# Substitutions in a minibinder against a Campylobacter cytochrome C family protein

The target is a cytochrome C family protein from Campylobacter hyointestinalis.

Target sequence: MYFGSPAMVLKENSQSKIVKFEGYFDSTNPNVLYATKSFKLPLVESKNLTKNGEKASIELELPNTNLTSDQALAWEDSGDIFYDKCTKCHGTHAPKEFDMLSWEGLYVSMKDRAQPTDNQEMQILRYLYAHANDGILEEK

Starting minibinder sequence: SREERRRLRRERRAAGREEYEENRDAIREAFRNGNATISGGTVFIDDFEDIPAREVDASAYLPPQ

Predicted starting complex, target first:
Amino acid sequence: MYFGSPAMVLKENSQSKIVKFEGYFDSTNPNVLYATKSFKLPLVESKNLTKNGEKASIELELPNTNLTSDQALAWEDSGDIFYDKCTKCHGTHAPKEFDMLSWEGLYVSMKDRAQPTDNQEMQILRYLYAHANDGILEEK
Amino acid sequence: SREERRRLRRERRAAGREEYEENRDAIREAFRNGNATISGGTVFIDDFEDIPAREVDASAYLPPQ
């Protein structure tokens, strides 16, 4: 599972939900479900993706304690890393200002100054891609 | 503080995961027996860790269209 991945709730009880993830698969990574055709936003990894053409989906039962309906909470840690590491200077840009490809290029120049760890880098890029203007999330 | 809130959320998730694992069969039986609500809306994965997910065909638990 990848943090912040959105899913549609189909059924629930007091302890867990049955949810559906929808997206795309890349034939070079056939077990990874991606949010968009860019293949920059993995959602879920599974051997049992339901595939139809280039689209894929999976239905999973997940514990309620690993889910939130609050988008801001799900992306809080990654957002905090981005704003702490990459926007200390004037001219801070909102994630919606650029598409994923542009953010990838801009991140290369920010990385030299920010000096993130590999884990921080993954969280920053995932945050930016998800909130980009061609991403999957509304700005919060 | 924000750090304390994150710590409490992480602790709550770990405790909930343990309870879920102890009750897996009962939870699965509840879905099979219809002790569940059909719902909608969007949720988000709230952790990096391996989540004890079970693959299901959710259509087996929904009423016919």
């Amino acid at each position: 599972m990848y943090f912040g991945s959105p899913a549609m709730v189909l059924k629930e009880n007091s302890q867990s939900k049955i949810v559906k993830f929808e997206g795309y698969f890349d034939s070079t990574n056939p077990n990874v479900l991606y949010a968009t055709k860019s293949f920059k936003l993995p959602l879920v990894e599974s051997k049992n993706l339901t595939k139809n053409g280039e689209k894929a989906s999976i239905e999973l039962e997940l514990p309620n304690t690993n889910l939130t309906s609050d988008q801001a909470l799900a992306w809080e840690d990654s957002g905090d890393i981005f704003y702490d590491k990459c926007t200390k200077c004037h001219g801070t840009h909102a994630p919606k200002e650029f598409d994923m490809l542009s953010w990838e290029g801009l991140y290369v120049s920010m990385k030299d100054r920010a000096q993130p760890t590999d884990n921080q880098e993954m969280q920053i890029l995932r945050y930016l891609y998800a909130h980009a203007n061609d991403g999957i999330l509304e700005e919060k | 503080s924000r750090e304390e809130r994150r710590r409490l959320r992480r602790e709550r998730r770990a405790a909930g995961r343990e309870e879920y694992e102890e009750n897996r069969d009962a939870i699965r039986e509840a879905f099979r027996n219809g002790n569940a609500t059909i719902s909608g809306g969007t949720v988000f994965i709230d952790d990096f860790e391996d989540i004890p997910a079970r693959e299901v065909d959710a259509s087996a638990y929904l009423p016919p269209q």

All structures and binding effects described here are computed predictions, and none has been measured.

## Round 1: F44I/P52M

Binder F44 lies in a strand, packing against target G4, P6, T68, S69, Q71 and A74 and making a backbone hydrogen bond with T68. Binder P52, in a loop, only grazes target E61 and P63.

With F44I/P52M, the design is expected to be a much weaker binder, and no reliable bound structure emerges. Isoleucine may be too compact to cover the surface that the ring spans, although replacing the rigid proline could also contribute. The starting design remains the best design so far.

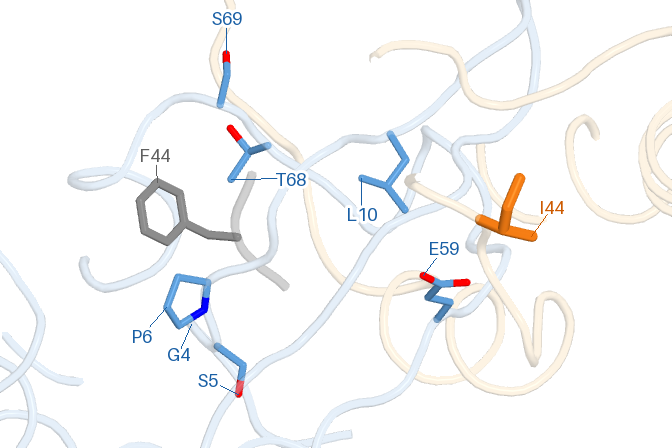
F44I, overlaid on the earlier design's pose, is shown with the old side chain gray, the new one orange and target residues including G4, P6, T68 and S69 blue. In every panel, a dashed line is a polar contact in that particular model; the text goes by what most predictions agree on, which may be fewer bonds.

## Round 2: F31N/T42P/I45F

Binder F31, in the helix, rests against target K11, E12, N13, S16, K17, I18 and E61. In the binder's strand, T42 brushes target P6, A7 and S69, while I45 packs against M1, Y2, F3, S5 and F21 and pairs its backbone with G4 and S5.

The variant is expected to be a weaker binder and is set aside. Its placement is uncertain, and each substitution is suspect: asparagine removes hydrophobic surface, proline can distort a strand, and phenylalanine may crowd the space around position 45.

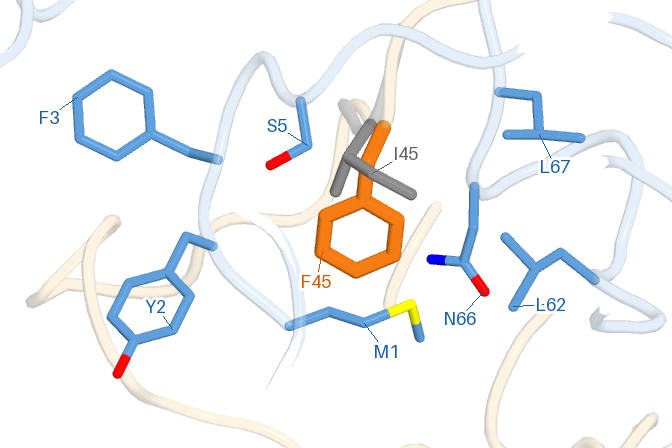
I45F is shown with target M1, Y2, F3 and S5.

## Round 3: I27L/F31A

Both positions are in the binder's helix. I27 touches target Q15, and F31 covers the patch around K11, N13 and I18.

A weaker binder is expected, so neither substitution is kept. There is no dependable pose to inspect. Leucine preserves the size of isoleucine, whereas alanine removes the entire ring, making lost packing at position 31 the likelier, though unproven, cause.

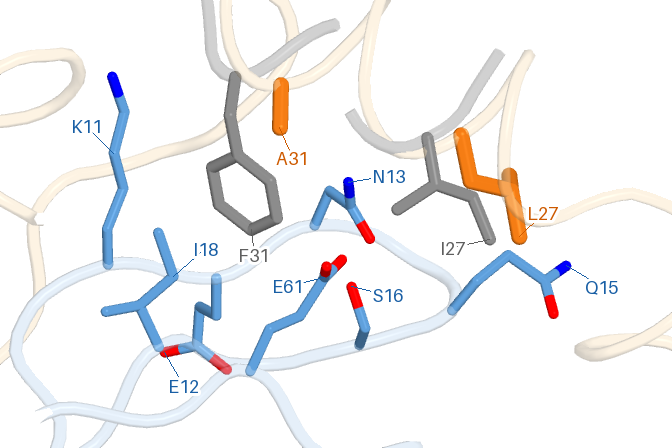
I27L/F31A is shown with target K11, N13, Q15, I18 and E61.

## Round 4: E55D

Binder E55, in a loop, forms hydrogen bonds with target S46 and N48 and packs against N48, I58 and L60.

E55D is expected to bind about as well as the starting design, which stays in place. The shorter aspartate holds only its contacts with N48, and binder L62 gains packing against target K11. The longer reach of glutamate appears to add little.

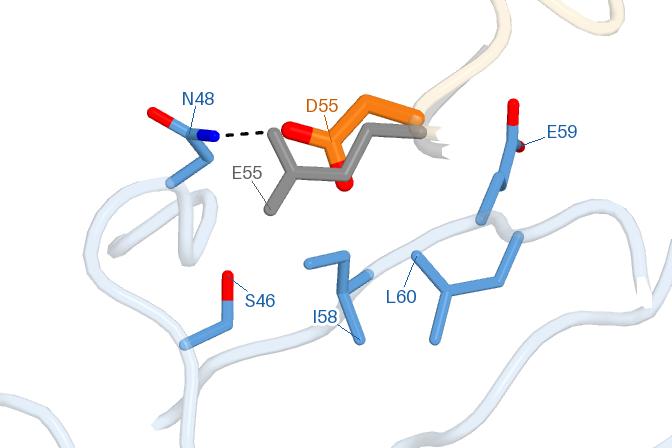
E55D is shown with target S46, N48, I58 and L60.

## Round 5: F31L/R54S

Binder F31 covers the target patch that includes K11, S16, K17 and I18. Binder R54, in a loop, engages target E61 through a salt bridge, packing and a backbone hydrogen bond.

Predicted binding is essentially unchanged, and the pair is not adopted. L31 retains the contacts with target K11, E12, N13, I18 and E61 but loses S16 and K17, suggesting that a sizeable aliphatic group can stand in for the ring. S54 moves to target Y2, while binder R28 takes up a salt bridge with E61 that may compensate for the one lost.

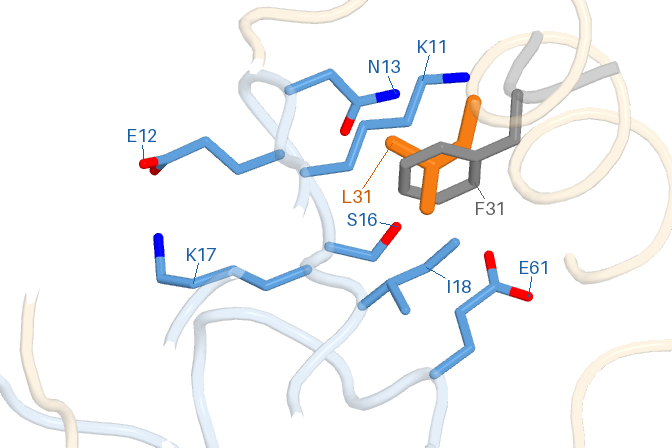
F31L is shown with target K11, E12, N13, S16, K17, I18 and E61.

## Round 6: G40T/E55D

Binder G40, in a loop, makes only glancing contact with target M8 and V9. Binder E55 hydrogen-bonds to target S46 and N48 and lies against I58 and L60.

The variant is expected to be neither a stronger nor a weaker binder, so the starting design stands. T40 merely skims V9, and D55 keeps just a hydrogen bond to N48. Threonine seems to be accommodated without finding useful packing.

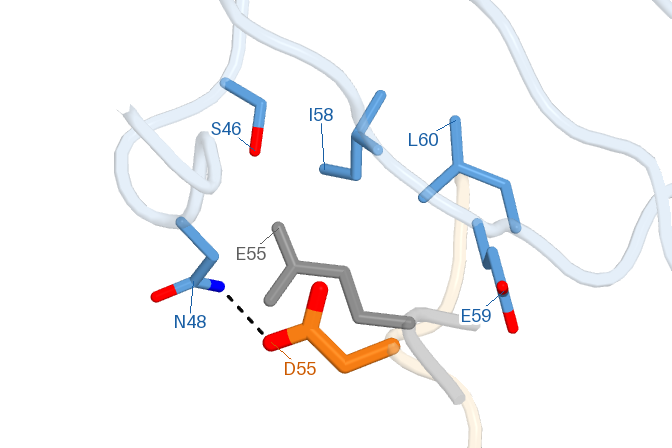
E55D is shown beside target S46, N48, I58, E59 and L60.

## Round 7: F44K/R54E

Binder F44 spans the target surface between P6 and A74, and binder R54 pairs with target E61.

Together these substitutions are expected to give a much weaker binder, and they are discarded. No convincing complex is modelled. Lysine replaces a flat ring with a flexible, charged chain on an uncharged patch, and glutamate could repel E61, so either may be responsible.

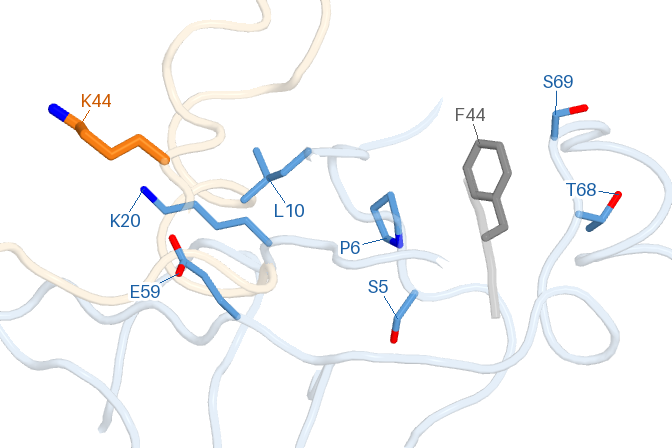
F44K, overlaid on the earlier design's pose, is shown with target S5, P6, T68 and S69.

## Round 8: Y20H

Binder Y20, in the helix, hydrogen-bonds to target E61 and packs against E61 and P63.

On its own, Y20H is expected to make the design a weaker binder, so tyrosine stays. The bound arrangement becomes uncertain. Aromatic rings often pack well against proline, and the smaller, more polar histidine may cover P63 less effectively.

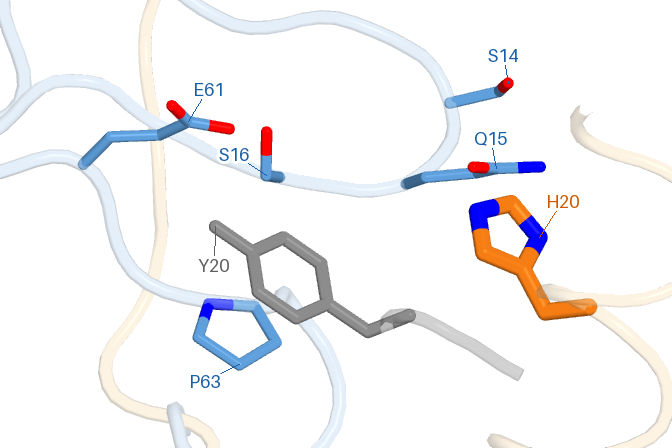
Y20H, overlaid on the earlier design's pose, is shown with target S16, E61 and P63.

## Round 9: R2Q/Y20L

Binder R2, at the start of the helix, packs against target E76 and D80 and forms salt bridges with both. Binder Y20 lies against target E61 and P63.

This pair is expected to be a weaker binder and is not carried forward. With no trustworthy pose, two explanations remain open: glutamine cannot balance the target's acidic patch, and leucine offers P63 no flat ring.

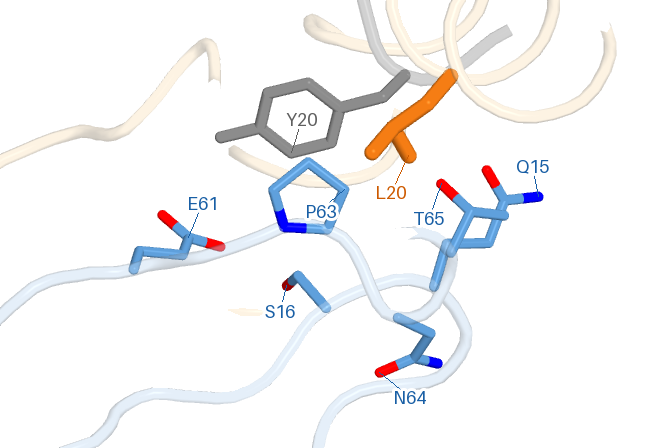
Y20L is shown with target S16, E61, P63 and T65.

## Round 10: G16V/T42I/F44M

Binder G16, in the helix, lightly touches target T65. In the binder's strand, T42 grazes target P6, A7 and S69, and F44 covers the patch around P6 and T68.

The expectation is a much weaker binder, and the starting design is retained. The variant has no well-defined pose. Methionine is hydrophobic but lacks a rigid, broad face, which may matter at position 44. Added bulk at positions 16 and 42 could also interfere.

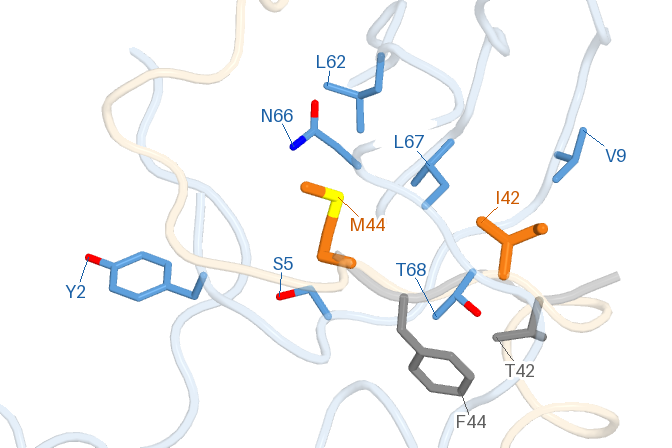
T42I/F44M is shown with target S5, V9, L67 and T68.

## Round 11: G41D/F44K/E55P

Binder G41, in a loop, makes a backbone hydrogen bond with target V9. Binder F44 packs around target P6 and T68, and binder E55 reaches target S46, N48, I58 and L60.

The triple variant is expected to be a weaker binder and is dropped. It too cannot be placed reliably. Besides the loss of the ring at position 44, removing a glycine and adding a proline may each restrict a loop unfavorably.

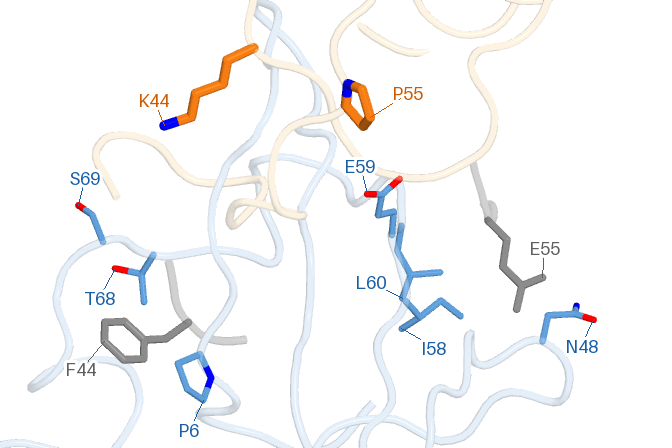
F44K/E55P, overlaid on the earlier design's pose, is shown with target P6, N48, I58, L60 and T68.

## Round 12: F44W/R54Y

Binder F44 contacts target G4, P6, T68, S69, Q71 and A74. Binder R54 holds target E61 with both its side chain and its backbone.

F44W/R54Y is expected to be a stronger binder and becomes the best design so far. W44 keeps the same partners and the backbone bond to T68, and its larger ring may cover them more fully. Y54 packs against target Y2. Elsewhere in the binder, R28 bridges to target E61, the I27 backbone bonds to N13, and S59 bonds to S46. The substitutions are not tested separately, so neither can take the credit.

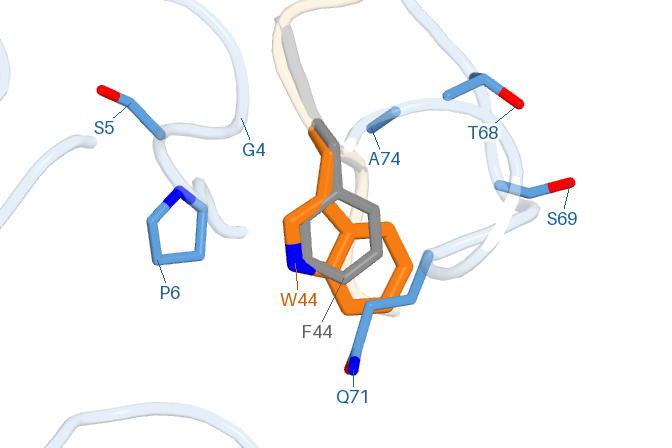
F44W is shown with target G4, P6, T68, S69, Q71 and A74.

## Round 13: I51V

In the best design so far, binder I51 sits in a loop with no persistent target contact.

I51V is expected to be a weaker binder and is not kept. V51 does pack against target M1 and N66, and binder Y54 trades its Y2 contact for a backbone bond with E61. However, binder I27 loses its bond to target N13, and binder A58 leaves L60. With gains and losses mixed, the contacts do not explain the result.

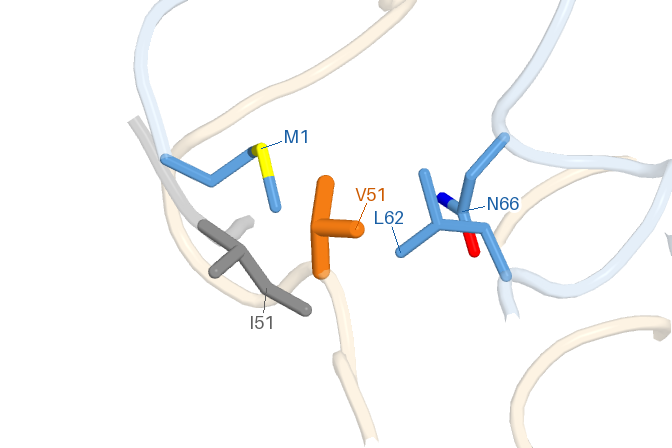
I51V, with the old binder overlaid on the new pose, is shown with target M1, L62 and N66.

## Round 14: R9A/F48Y/P52D

Binder R9, in the helix, forms a salt bridge with target E76, packs against L73 and hydrogen-bonds to the L73 backbone. Among the binder's loop residues, F48 touches target F3 and Q123, while P52 has no lasting contact.

The combination is expected to yield a weaker binder, leaving the round 12 design in place. Neither A9 nor D52 engages the target consistently. Y48 adds packing against target D77 and S78 and hydrogen bonds to the backbones of A74 and S78. Losing the arginine may outweigh these gains, though the other substitutions could share the blame.

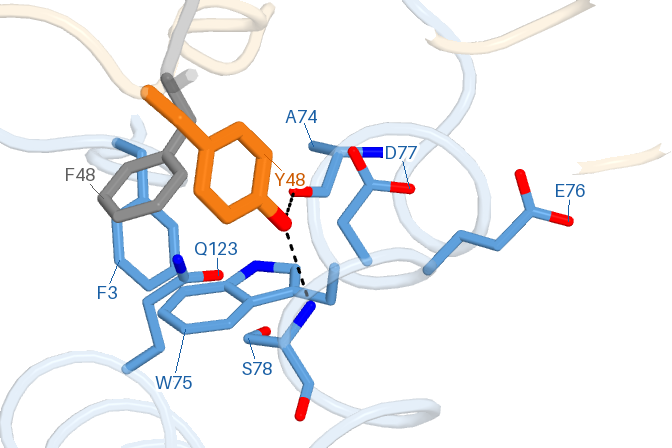
F48Y is shown with target F3, A74, D77, S78 and Q123.

## Round 15: Y20F/R28M/I51V

In the binder's helix, Y20 hydrogen-bonds to target E61 and packs against E61 and P63, and R28 forms a salt bridge with E61. Binder I51 makes no regular contact.

The result is expected to be a stronger binder, and all three substitutions enter the best design so far. F20 gives up the hydrogen bond but extends its packing to target S16 and L62. M28 scarcely reaches E61, whose salt bridge passes to binder R24, and V51 touches target M1 and N66. Since I51V alone is unfavorable, the gain probably comes from the helix substitutions or from the combination. The tyrosine hydroxyl appears dispensable here.

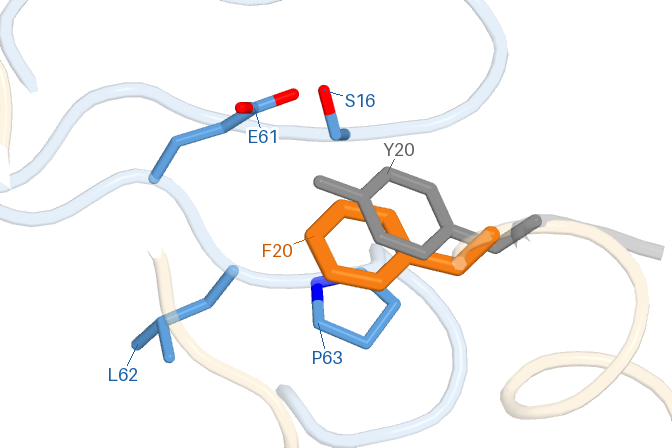
Y20F is shown with target S16, E61, L62 and P63.

## Round 16: I38V

Binder I38, in a loop, packs against target K11.

Shortening it to valine is expected to produce a weaker binder, so isoleucine remains. V38 still touches K11, but binder A30 and A36 lose target N13, and binder F31 loses E61, which binder M28 now contacts. The missing methyl group may help support the neighboring helix and loop against the target.

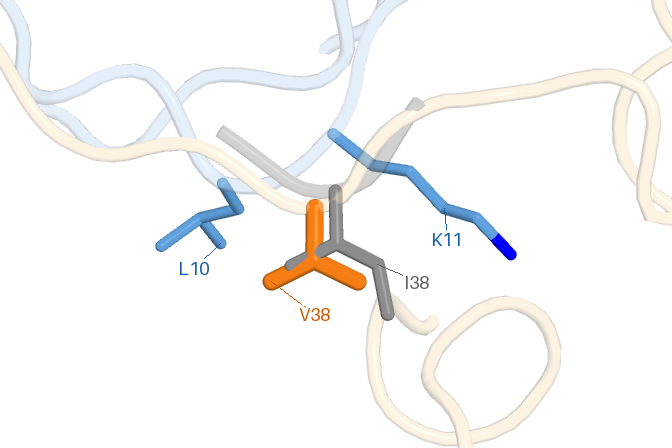
I38V is shown with target L10 and K11.

## Round 17: D47G

Binder D47, in the loop just after the strand, hydrogen-bonds to target N66.

With D47G, the design is expected to be a stronger binder, making it the best design so far. G47 only brushes target F3, but binder D46 gains a backbone hydrogen bond to N66, and binder A53 packs against target L62. Glycine's flexibility may let the loop settle into a better fit.

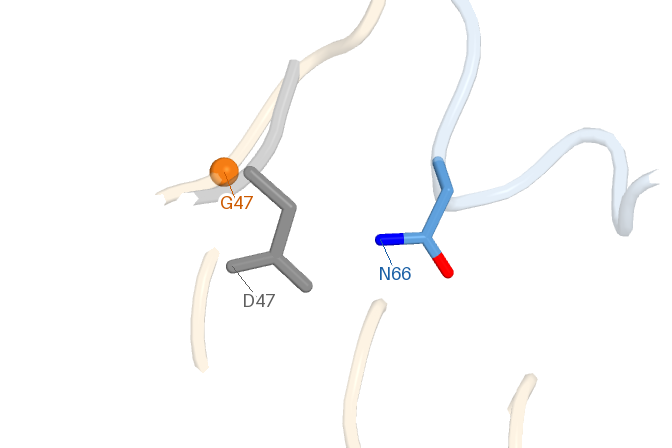
D47G is shown with target N66.

## Round 18: E19M

Binder E19, in the helix, forms a hydrogen bond with target Q15.

E19M is expected to be a much weaker binder and is not adopted. No credible pose remains. Methionine is a poor substitute for a carboxylate as a hydrogen-bond partner, though that loss may not account for so large an effect.

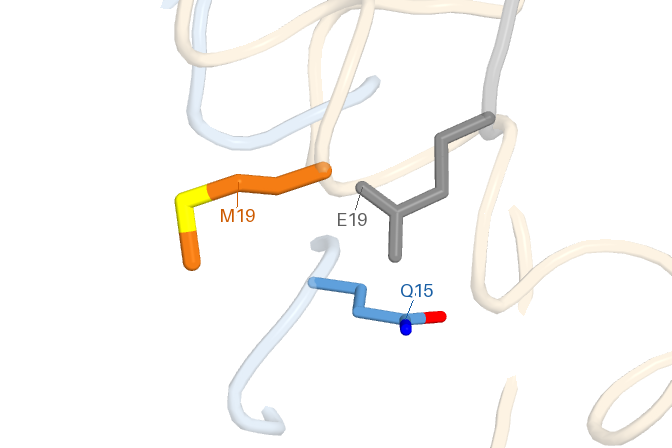
E19M, overlaid on the earlier design's pose, is shown with target Q15.

## Round 19: L62M

Binder L62, in the loop near the C terminus, packs against target L10.

A much weaker binder is expected from L62M, so leucine stays. M62 finds no stable contact. Farther away, binder R9 loses its hydrogen bond to target L73, binder F20 loses target L62, and binder A30 loses N13. Branched leucine may anchor the tail better than flexible methionine does.

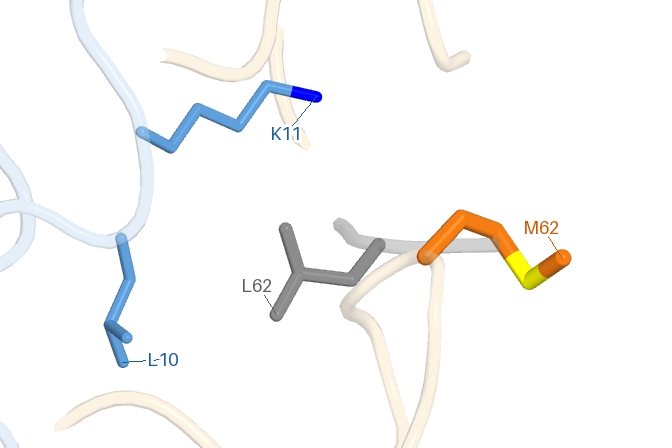
L62M is shown with target L10 and K11.

## The final design

The best design overall comes from round 17 and carries Y20F/R28M/F44W/D47G/I51V/R54Y. It is expected to be a much stronger binder than the starting design, and its interface is modelled with confidence.

Final sequence: SREERRRLRRERRAAGREEFEENRDAIMEAFRNGNATISGGTVWIDGFEDVPAYEVDASAYLPPQ

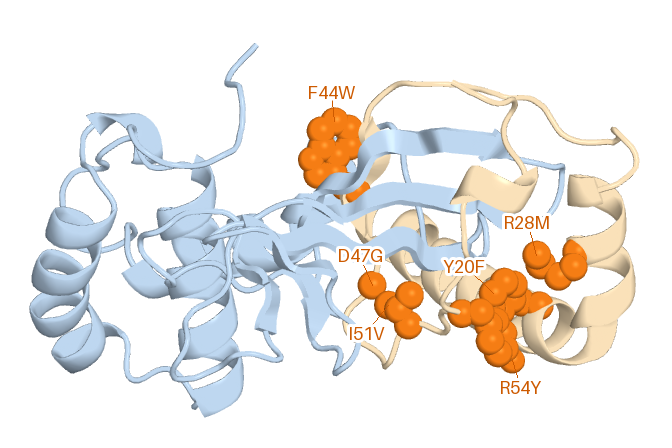
The final complex is shown with the target pale blue, the binder pale orange and the side chains that differ from the start as orange spheres.

## What this target wants from a binder

The predictions favor an extended binder segment that pairs its backbone with the target: T37, S39, G41, V43 and I45 bond along the target stretch from G4 to E12. Within that segment, binder position 44 suits a large aromatic side chain against target P6, T68 and A74. Every variant with isoleucine, methionine or lysine there is predicted to bind more weakly, although each carries other substitutions.

In the binder's helix, the predictions favor phenylalanine or tyrosine at position 20 against target P63, a sizeable hydrophobic residue at 31 near target K11 and I18, and glutamate at 19 facing target Q15. Binder R2, R6 and R9 complement the acidic target residues E76, D77 and D80. Target E61 can take its salt bridge from several binder positions, and R24 supplies it in the final design.

In the binder's loops, the predictions favor isoleucine at 38, glycine at 47 and leucine at 62, while 55 accepts either acidic residue. They argue against histidine at 20, small or polar residues at 31, and methionine at 19 or 62. Even conservative substitutions can lower predicted binding, and a new contact does not by itself make a better design.